The target is nucleoside 2-deoxyribosyltransferase from Betaproteobacteria.

Target sequence: MKIYLAGPDVFRPDALAWAEQARALLQRHGHHALIPLDNTETTAAGIYRANIALIAEADAVIANLNPFRGCEPDSGTAFEVGYAIASKKTVIGYLDDDRPQIEKLAGSVDAQGMSIENFGLPINLMLGIPCRIVRGSLTDALALLDGD

Starting minibinder sequence: RSREEIFEAIFELLEKLLDAAERNPPSEDSFLDLAEAVDAGTADFTFEERRAVRAAFVLARRAVGGGTAESLARFRRELRRFLPELIEALRRR

Modelled complex:
């Protein structure tokens, strides 16, 4: 399958090495990795269009939903998940800490007094409901995808 | 030393990879080794600077994937044309 790898991994200091390892991992499972920023675009608009085109090409999306720059997943990743779900793609999300939000955030309200969801989901319901969520890494998400 | 010098050094490494690929297809380990070296050499680069480096790496990867001496030579020429555009993008910062 062609699998789009959504996530903030492209911001890693070792992003090139990560991409090569991810490509090899997917190939070992009989898949083809579609990696964000795996193009020659240098403008924000160009990068946006290239990433959207990769999602449209993909048979499935695997999304890294770990916290990024705070307690929430990367907003770009969340957008890409929404786009993929609207495009009828299977989306598997992975994260390290799959405890319910109320437990992870240690209360029923945050520091600003905003209420915290209590549906037993490890992530905001707009992501937690449409995605299949697995605790672990990209490898664990691939195992889930291949299992069915 | 300067970001331009580091970028040109990375471009030279990519050209050496393309030259070697004419003789023997590089292994998966060769690309990973190169990626690790490039990542380490650009660790303090901004997103836009690393974007330019990633673009050059993508071009080199595609050229090797083409698999013929003609495809490698064509992409080597494209890589050389691409370098001035990358340096100019870097300078706008």
């Amino acid at each position: 399958m062609k699998i789009y790898l959504a996530g903030p991994d492209v911001f890693r200091p070792d992003a090139l090495a990560w991409a090569e390892q991810a490509r090899a991992l997917l190939q070992r499972h009989g898949h083809h990795a579609l990696i964000p920023l795996d193009n020659t675009e240098t403008t924000a608009a160009g990068i946006y269009r290239a990433n959207i085109a990769l999602i449209a090409e993909a048979d499935a999306v695997i999304a890294n939903l770990n916290p990024f720059r705070g307690c929430e997943p990367d907003s770009g990743t969340a957008f890409e998940v929404g786009y993929a779900i609207a495009s009828k793609k299977t989306v598997i999300g992975y994260l390290d800490d799959d405890r319910p939000q109320i437990e992870k955030l240690a209360g029923s309200v945050d520091a600003q007094g905003m209420s915290i969801e209590n549906f037993g989901l490890p992530i905001n319901l707009m992501l937690g409901i449409p995605c299949r969520i697995v605790r672990g890494s990209l490898t664990d998400a691939l195992a889930l995808l291949d299992g069915d | 030393r300067s970001r331009e010098e580091i970028f040109e050094a990375i471009f030279e490494l990519l050209e050496k990879l393309l030259d070697a690929a004419e003789r023997n297809p590089p292994s998966e380990d060769s690309f990973l080794d190169l990626a690790e070296a490039v990542d380490a050499g650009t660790a303090d680069f901004t997103f836009e600077e690393r974007r330019a480096v990633r673009a050059a790496f993508v071009l080199a990867r595609r050229a090797v994937g083409g698999g013929t001496a003609e495809s490698l030579a064509r992409f080597r020429r494209e890589l050389r044309r691409f370098l001035p555009e990358l340096i100019e993008a870097l300078r706008r910062r």

Binding was never measured; every structure and outcome here is a computed prediction.

Step 1 made Phe31Tyr + Arg51Lys + Ala55Leu in the binder. Phe31 had grazed the target's Glu20, Arg51 had hydrogen-bonded to the target backbone at Leu37, Asn39 and Glu41, and Ala55 had rested on target Thr40. The mutations rendered the binder less potent in the prediction, so the starting design remained the running best. Tyr31 packed against target Glu20 and Leu55 against Thr40, but Lys51 bonded only to the backbone of target Thr42. Lysine probably could not bridge this loop as arginine's broad guanidinium group had.

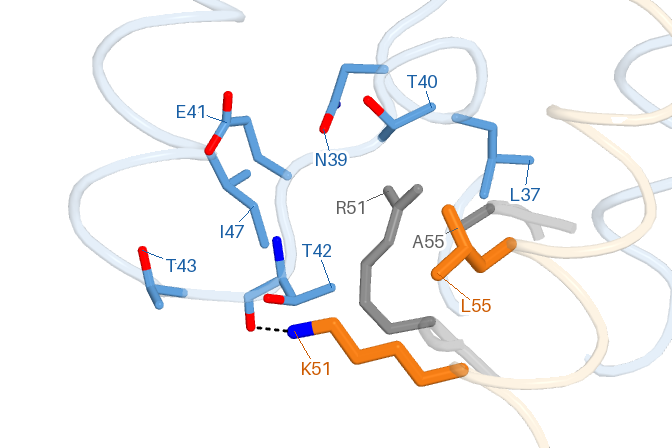
Arg51Lys and Ala55Leu beside target Leu37, Asn39 to Thr43 and Ile47, with old side chains gray, new ones orange and target residues blue. Dashes in these pictures mark polar contacts in a single prediction; some don't hold up in repeat predictions, and the text doesn't count them.

Step 2 tried Glu28Asp + Asp39Glu + Arg61Lys. Glu28 had brushed the target's Ala24 and Gln27, Asp39 had hydrogen-bonded to the backbone of target Leu16 and Ala17, and Arg61 had formed a salt bridge with target Glu20. The computed verdict was detrimental, and the variant was dropped. Glu39 added a backbone bond to target Ala15 and Lys61 kept the salt bridge, but Asp28 lost touch, as did the binder's Val38 and Phe47. The longer acid may have shifted the binder enough to loosen its hydrophobic packing.

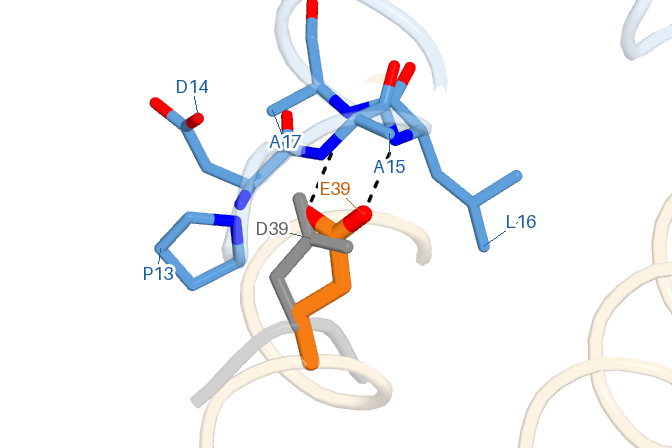
Asp39Glu beside target Pro13 to Ala17.

Step 3 introduced Ser30Glu + Glu36Arg + Phe82Leu. Of the old residues, only Glu36 had reached the target, lightly, at Ala17. On this prediction, the mutations made binding stronger, and the variant became the running best. Glu30 made no lasting contact, Arg36 brushed target Ala17 and Gln21, and Leu82 just reached target Thr40. Such light contacts explained little, although replacing an acid near this acidic surface may have helped.

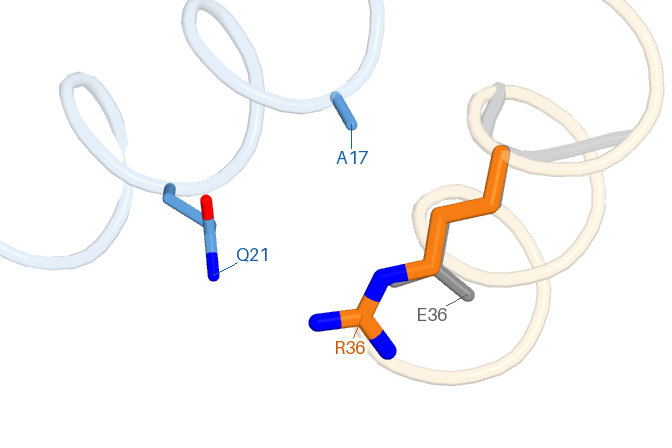
Glu36Arg beside target Ala17 and Gln21.

Step 4 tested Asp33Ala + Ala52Ser + Leu59Glu. Asp33 and Ala52 had made no lasting contact, while Leu59 had packed against the target's Thr40. The model suggested that the mutations hindered recognition, and the running best stood. Ala33 and Ser52 stayed clear, Glu59 only grazed target Thr40, and the binder's Arg51 lost its backbone bond to target Asn39. A carboxylate was probably a poor cover for threonine's methyl group, especially on an acidic loop.

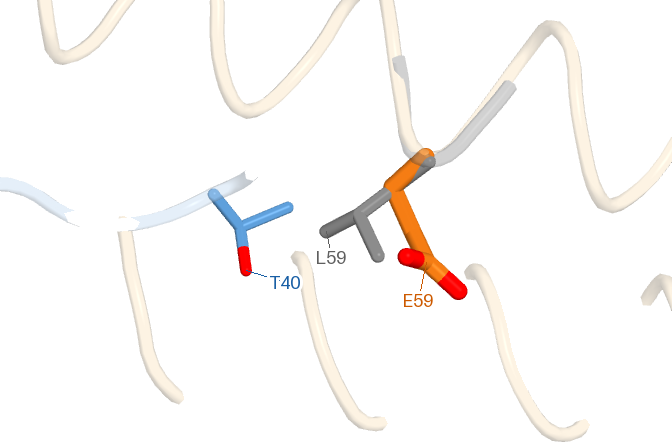
Leu59Glu beside target Thr40.

Step 5 combined Phe57Leu + Leu59Met + Arg61Lys. Phe57 had spanned the target's Leu16 and Glu20, Leu59 had covered target Thr40, and Arg61 had paired with target Glu20 while lying against Arg23. Predicted binding strength shrank sharply, and none of the mutations was kept. Met59 and Lys61 preserved the Thr40 contact and the salt bridge, but Leu57 reached only target Leu16, and Lys61 no longer packed on Arg23. Losing the flat aromatic and guanidinium surfaces may have left this patch poorly covered.

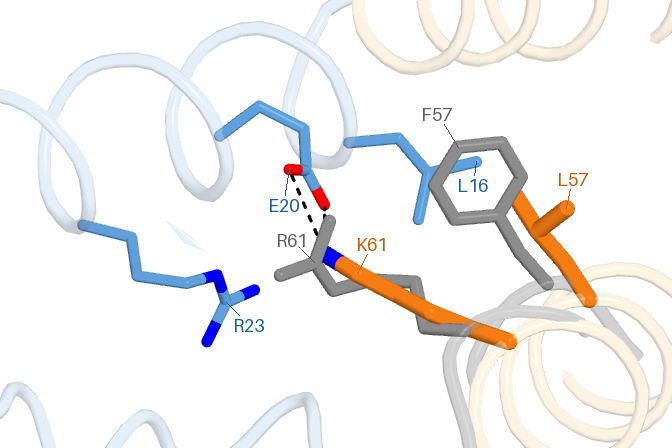
Arg61Lys and Phe57Leu beside target Leu16, Glu20 and Arg23.

Step 6 made Glu28Leu + Phe31Asn + Arg51Gln. Glu28 and Phe31 had lightly touched the target helix carrying Glu20 and Ala24, whereas Arg51 had hydrogen-bonded to target Asn39 and Glu41. With these installed, the design was predicted to be a far inferior binder and was set aside. Leu28 and Asn31 remained marginal, and Gln51 merely brushed target Glu41, Thr42 and Ile47. Shorter and uncharged, glutamine formed none of arginine's bonds, the likeliest source of the loss.

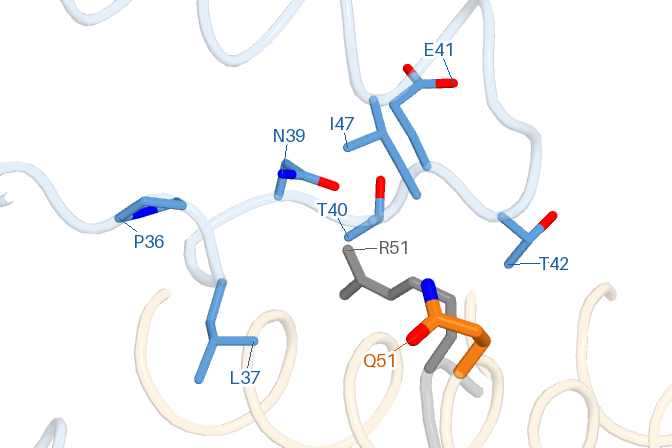
Arg51Gln beside target Pro36, Leu37, Asn39 to Thr42 and Ile47.

Step 7 tried Leu32Tyr + Asp39Asn + Phe57Leu. Leu32 had packed against the target's Ala17 and Gln21, Asp39 had bonded to the backbone of target Leu16 and Ala17, and Phe57 had covered target Leu16 and Glu20. The mutations rendered the modelled binder far less potent, leaving the running best unchanged. The binder could not be placed reliably, so no new contacts could be read. One possible cause was that asparagine lacked the charge with which aspartate engages exposed backbone NH groups at the start of a helix.

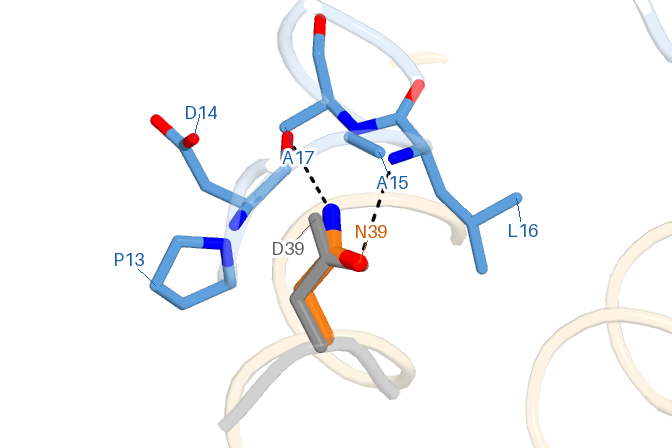
Asp39Asn beside target Pro13 to Ala17.

Step 8 introduced Arg36Lys + Leu59Ser + Leu82Ile. Arg36 had brushed the target's Ala17 and Gln21; Leu59 had packed against target Thr40, which Leu82 just reached. The predicted verdict was detrimental, so these were discarded. Lys36 grazed only target Ala17, Ser59 kept a faint contact with Thr40, and Ile82 made none. As in step 4, the binder's Arg51 lost its bond to target Asn39, suggesting that nonpolar cover on Thr40 helped seat the loop.

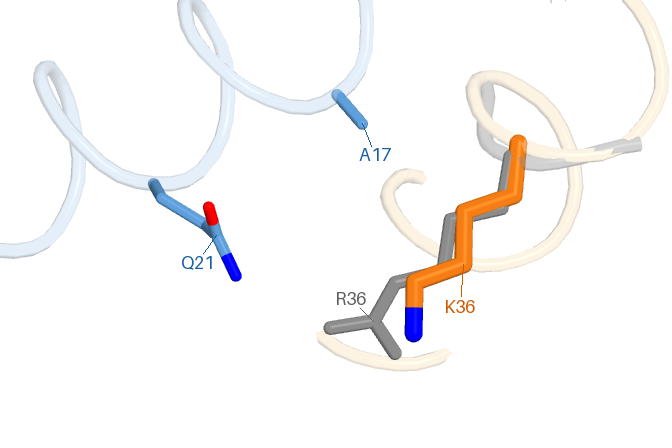
Arg36Lys beside target Ala17 and Gln21.

Step 9 tested Arg50Gln + Arg54Ser + Arg61His. Arg50 had bonded to the target backbone at Pro13, Arg54 had done so at Val10 while packing against Leu16 and Leu37, and Arg61 had paired with target Glu20. On this prediction, the mutations made binding weaker, and the running best held. Gln50 lost contact, Ser54 only grazed target Leu16, and His61 made a hydrogen bond to Glu20 in place of the salt bridge. Shortening all three side chains probably sacrificed both packing and charge complementarity.

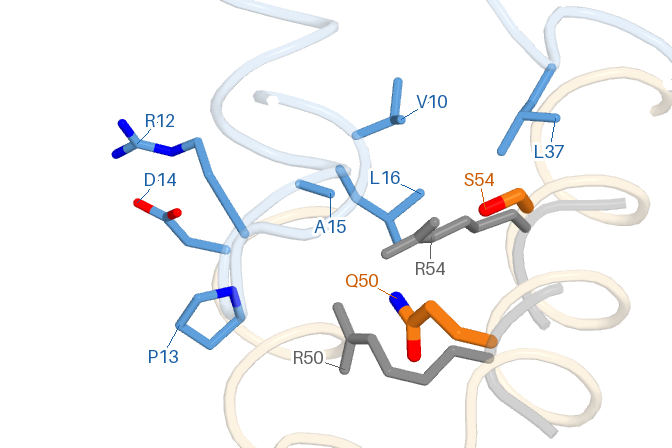
Arg54Ser and Arg50Gln beside target Val10, Arg12 to Leu16 and Leu37.

Step 10 combined Glu28His + Ala55Glu + Leu82Phe. Glu28 had brushed the target's Ala24 and Gln27, Ala55 had sat against target Thr40, and Leu82 had just reached that threonine. The model suggested that the mutations greatly hindered recognition, and they were dropped. No dependable binding arrangement emerged. Phe82 had been tolerated in the starting design, so suspicion fell more on Glu55, which would push a negative charge into a close contact with the acidic loop.

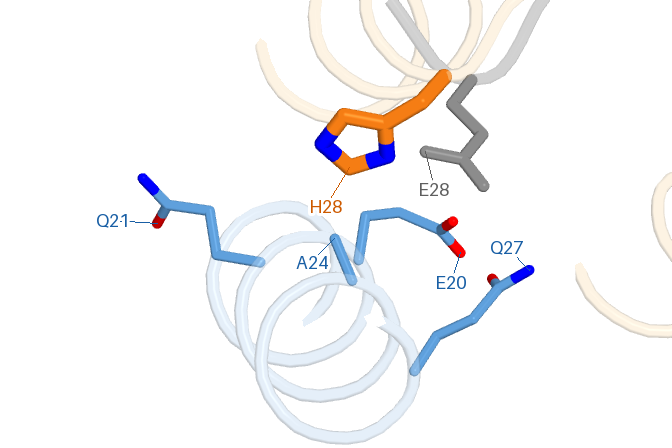
Glu28His beside target Glu20, Gln21, Ala24 and Gln27.

Step 11 made Ala35Leu + Asp39Leu + Arg61Gln. Ala35 had packed against the target's Leu16 and Ala17, Asp39 had bonded to their backbone, and Arg61 had paired with target Glu20. Computed binding strength fell steeply, and the running best was retained. The model found no trustworthy placement. Leu39 could not accept hydrogen bonds, Gln61 could not form a salt bridge, and Leu35 may have been too bulky, but their effects could not be separated.

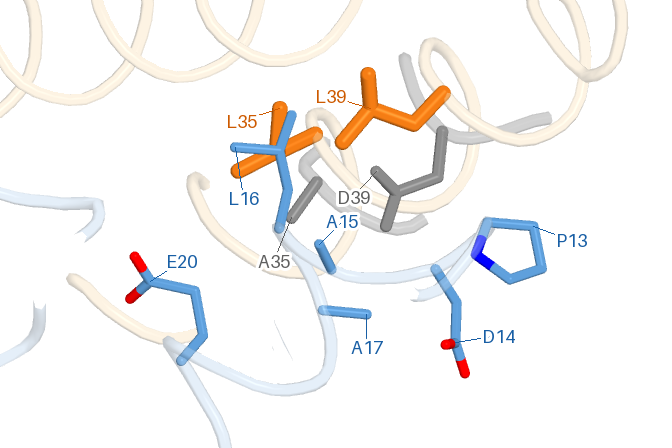
Asp39Leu and Ala35Leu beside target Pro13 to Ala17 and Glu20, with the variant overlaid on the earlier design's pose.

Step 12 tried Glu12Arg + Leu18Val + Arg54Gln. Glu12 and Leu18, in the binder's first helix, had made no lasting contact; Arg54 had bonded to the backbone of target Val10 and packed against Leu16 and Leu37. With these installed, the design was predicted to be a far superior binder and became the running best. Arg12 and Val18 stayed off the interface, Gln54 kept both leucine contacts without the backbone bond, and the binder's Val58 now packed against target Thr40. Glutamine may have supplied the packing that serine lacked in step 9 without confining a charge between leucines. The distant mutations could also have contributed, through overall charge or helix packing.

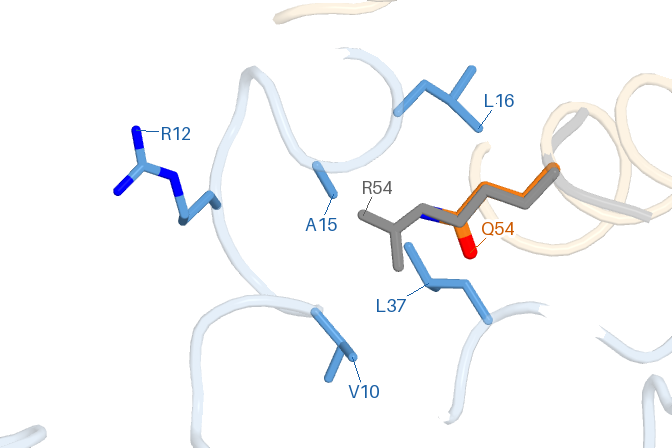
Arg54Gln beside target Val10, Arg12, Ala15, Leu16 and Leu37.

Step 13 introduced Glu28Asp + Ala55Phe + Arg61Tyr. Glu28 now had no lasting contact, Ala55 had rested on the target's Thr40, and Arg61 had bridged to target Glu20 beside Arg23. The mutations rendered the binder far less potent in the model and were not kept. Asp28 stayed clear, Tyr61 packed on target Arg23 without a salt bridge, and Phe55 met Thr40, while the binder's Val58 lost target Asn39 and Thr40. Besides the lost charge pair, the ring at 55 may have propped the loop away.

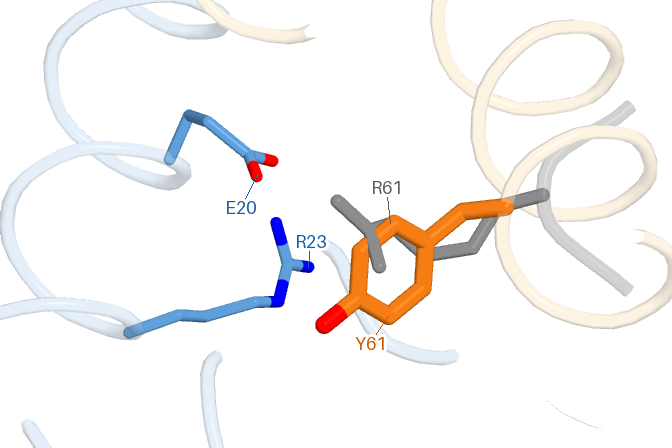
Arg61Tyr beside target Glu20 and Arg23.

Step 14 tested Glu28Gly + Leu32Ile + Leu82Met. Glu28 had been free of the target, Leu32 had packed against target Ala17 and Gln21, and Leu82 had by now settled against target Thr40. The computed verdict was detrimental, and the running best stood. Gly28 touched nothing, Ile32 traded target Ala17 for Glu20, and both Met82 and the binder's Val58 lost Thr40. Leucine's shape seemed to fit both sites better.

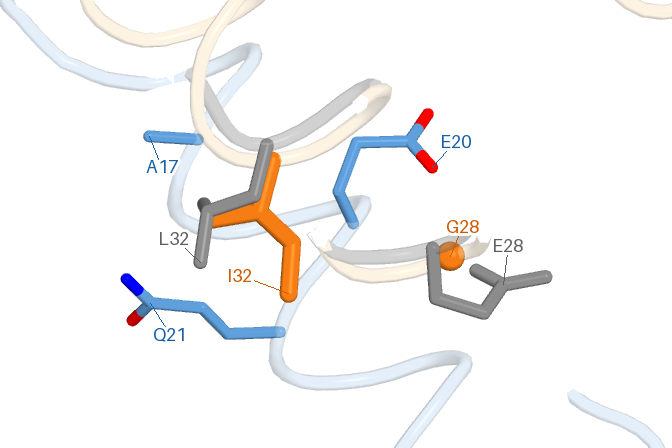
Leu32Ile and Glu28Gly beside target Ala17, Glu20 and Gln21.

Step 15 combined Glu28Gly + Phe47Leu + Leu82Val. Glu28 had lacked a partner, Phe47 had packed against the target's Phe11, and Leu82 against target Thr40. On this prediction, the mutations made binding weaker, so they were set aside. None of the new residues held a contact, and the binder's Arg51 and Val58 lost links to target Asn39 and Thr40, respectively. The smaller side chains at 47 and 82 probably fell short of their partners.

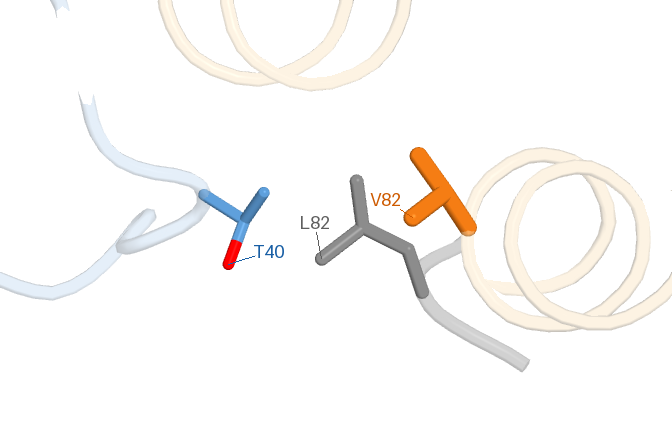
Leu82Val beside target Thr40.

Step 16 made Arg36Met + Arg62Glu + Leu82Lys. Arg36 had brushed the target's Ala17 and Gln21, Arg62 had skimmed target Asp38 to Thr40, and Leu82 had covered Thr40. The model suggested that the mutations hindered recognition, and the running best stayed. Met36 grazed only target Ala17, Glu62 lost contact, and Lys82 scarcely reached Thr40. Reversing a charge near target Asp38 and thinning the cover on Thr40 were both plausible costs.

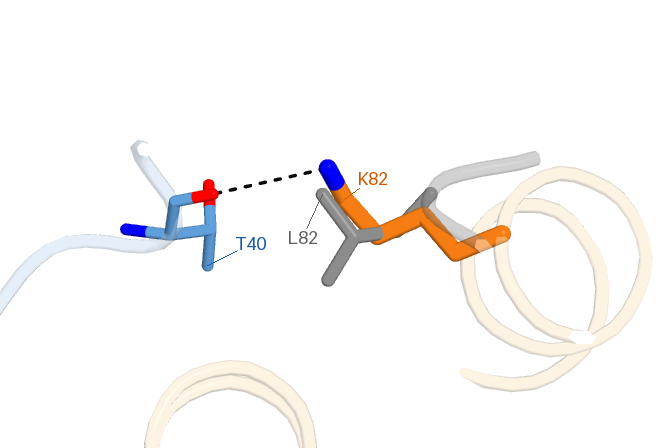
Leu82Lys beside target Thr40.

Step 17 tried Leu32Ala + Arg51Lys + Ala55Pro. Leu32 had packed against the target's Ala17 and Gln21, Arg51 had bonded to the backbone of target Asn39 and Glu41, and Ala55 had rested on target Thr40. Predicted binding strength dropped sharply, and the variant was discarded. Ala32 only grazed target Glu20, and Lys51 formed no hydrogen bonds. Pro55 still met target Thr40 but may have distorted its own helix, as the neighboring Gln54 lost target Leu16.

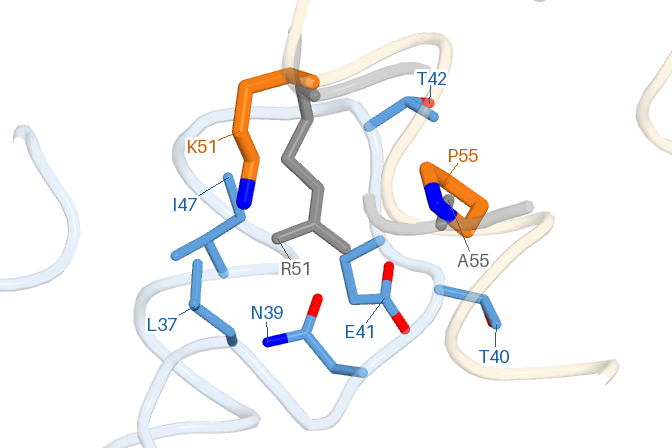
Arg51Lys and Ala55Pro beside target Leu37, Asn39 to Thr42 and Ile47.

The best design overall came from step 12. It carried Glu12Arg + Leu18Val + Ser30Glu + Glu36Arg + Arg54Gln + Phe82Leu and was predicted to bind far better than the starting design, with a confidently modelled interface.

Final sequence: RSREEIFEAIFRLLEKLVDAAERNPPSEDEFLDLARAVDAGTADFTFEERRAVQAAFVLARRAVGGGTAESLARFRRELRRLLPELIEALRRR

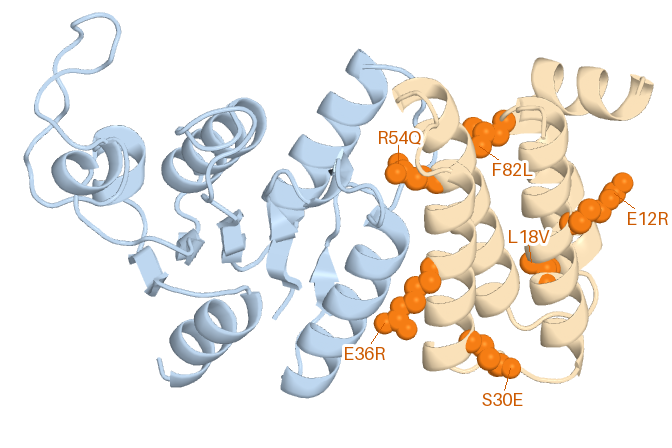
The whole final complex, with the target pale blue, the binder pale orange and side chains that differ from the start as orange spheres.

Because mutations always came in threes, each preference remained an inference. The predictions favored a binder whose second and third helices gripped both the target helix around Leu16 and the loop around Thr40. The polar anchors were the binder's Asp39 on the backbone of target Leu16 and Ala17, Arg50 on that of target Arg12 and Pro13, Arg51 on that of target Asn39 and Glu41, and Arg61 paired with target Glu20.

Around these anchors, the predictions favored close packing: the binder's Leu32, a small Ala35, Val38 and an aromatic Phe57 along the target helix, Phe47 against target Phe11, and a neutral Gln54 reaching target Leu16 and Leu37. Target Thr40 was best enclosed by a small Ala55 with nonpolar Val58, Leu59 and Leu82. The predictions disfavored variants that replaced an anchor, even conservatively, shrank the hydrophobic side chains, put bulk or proline at binder position 55, or added acids at 55, 59 or 62, facing the target's acidic loop.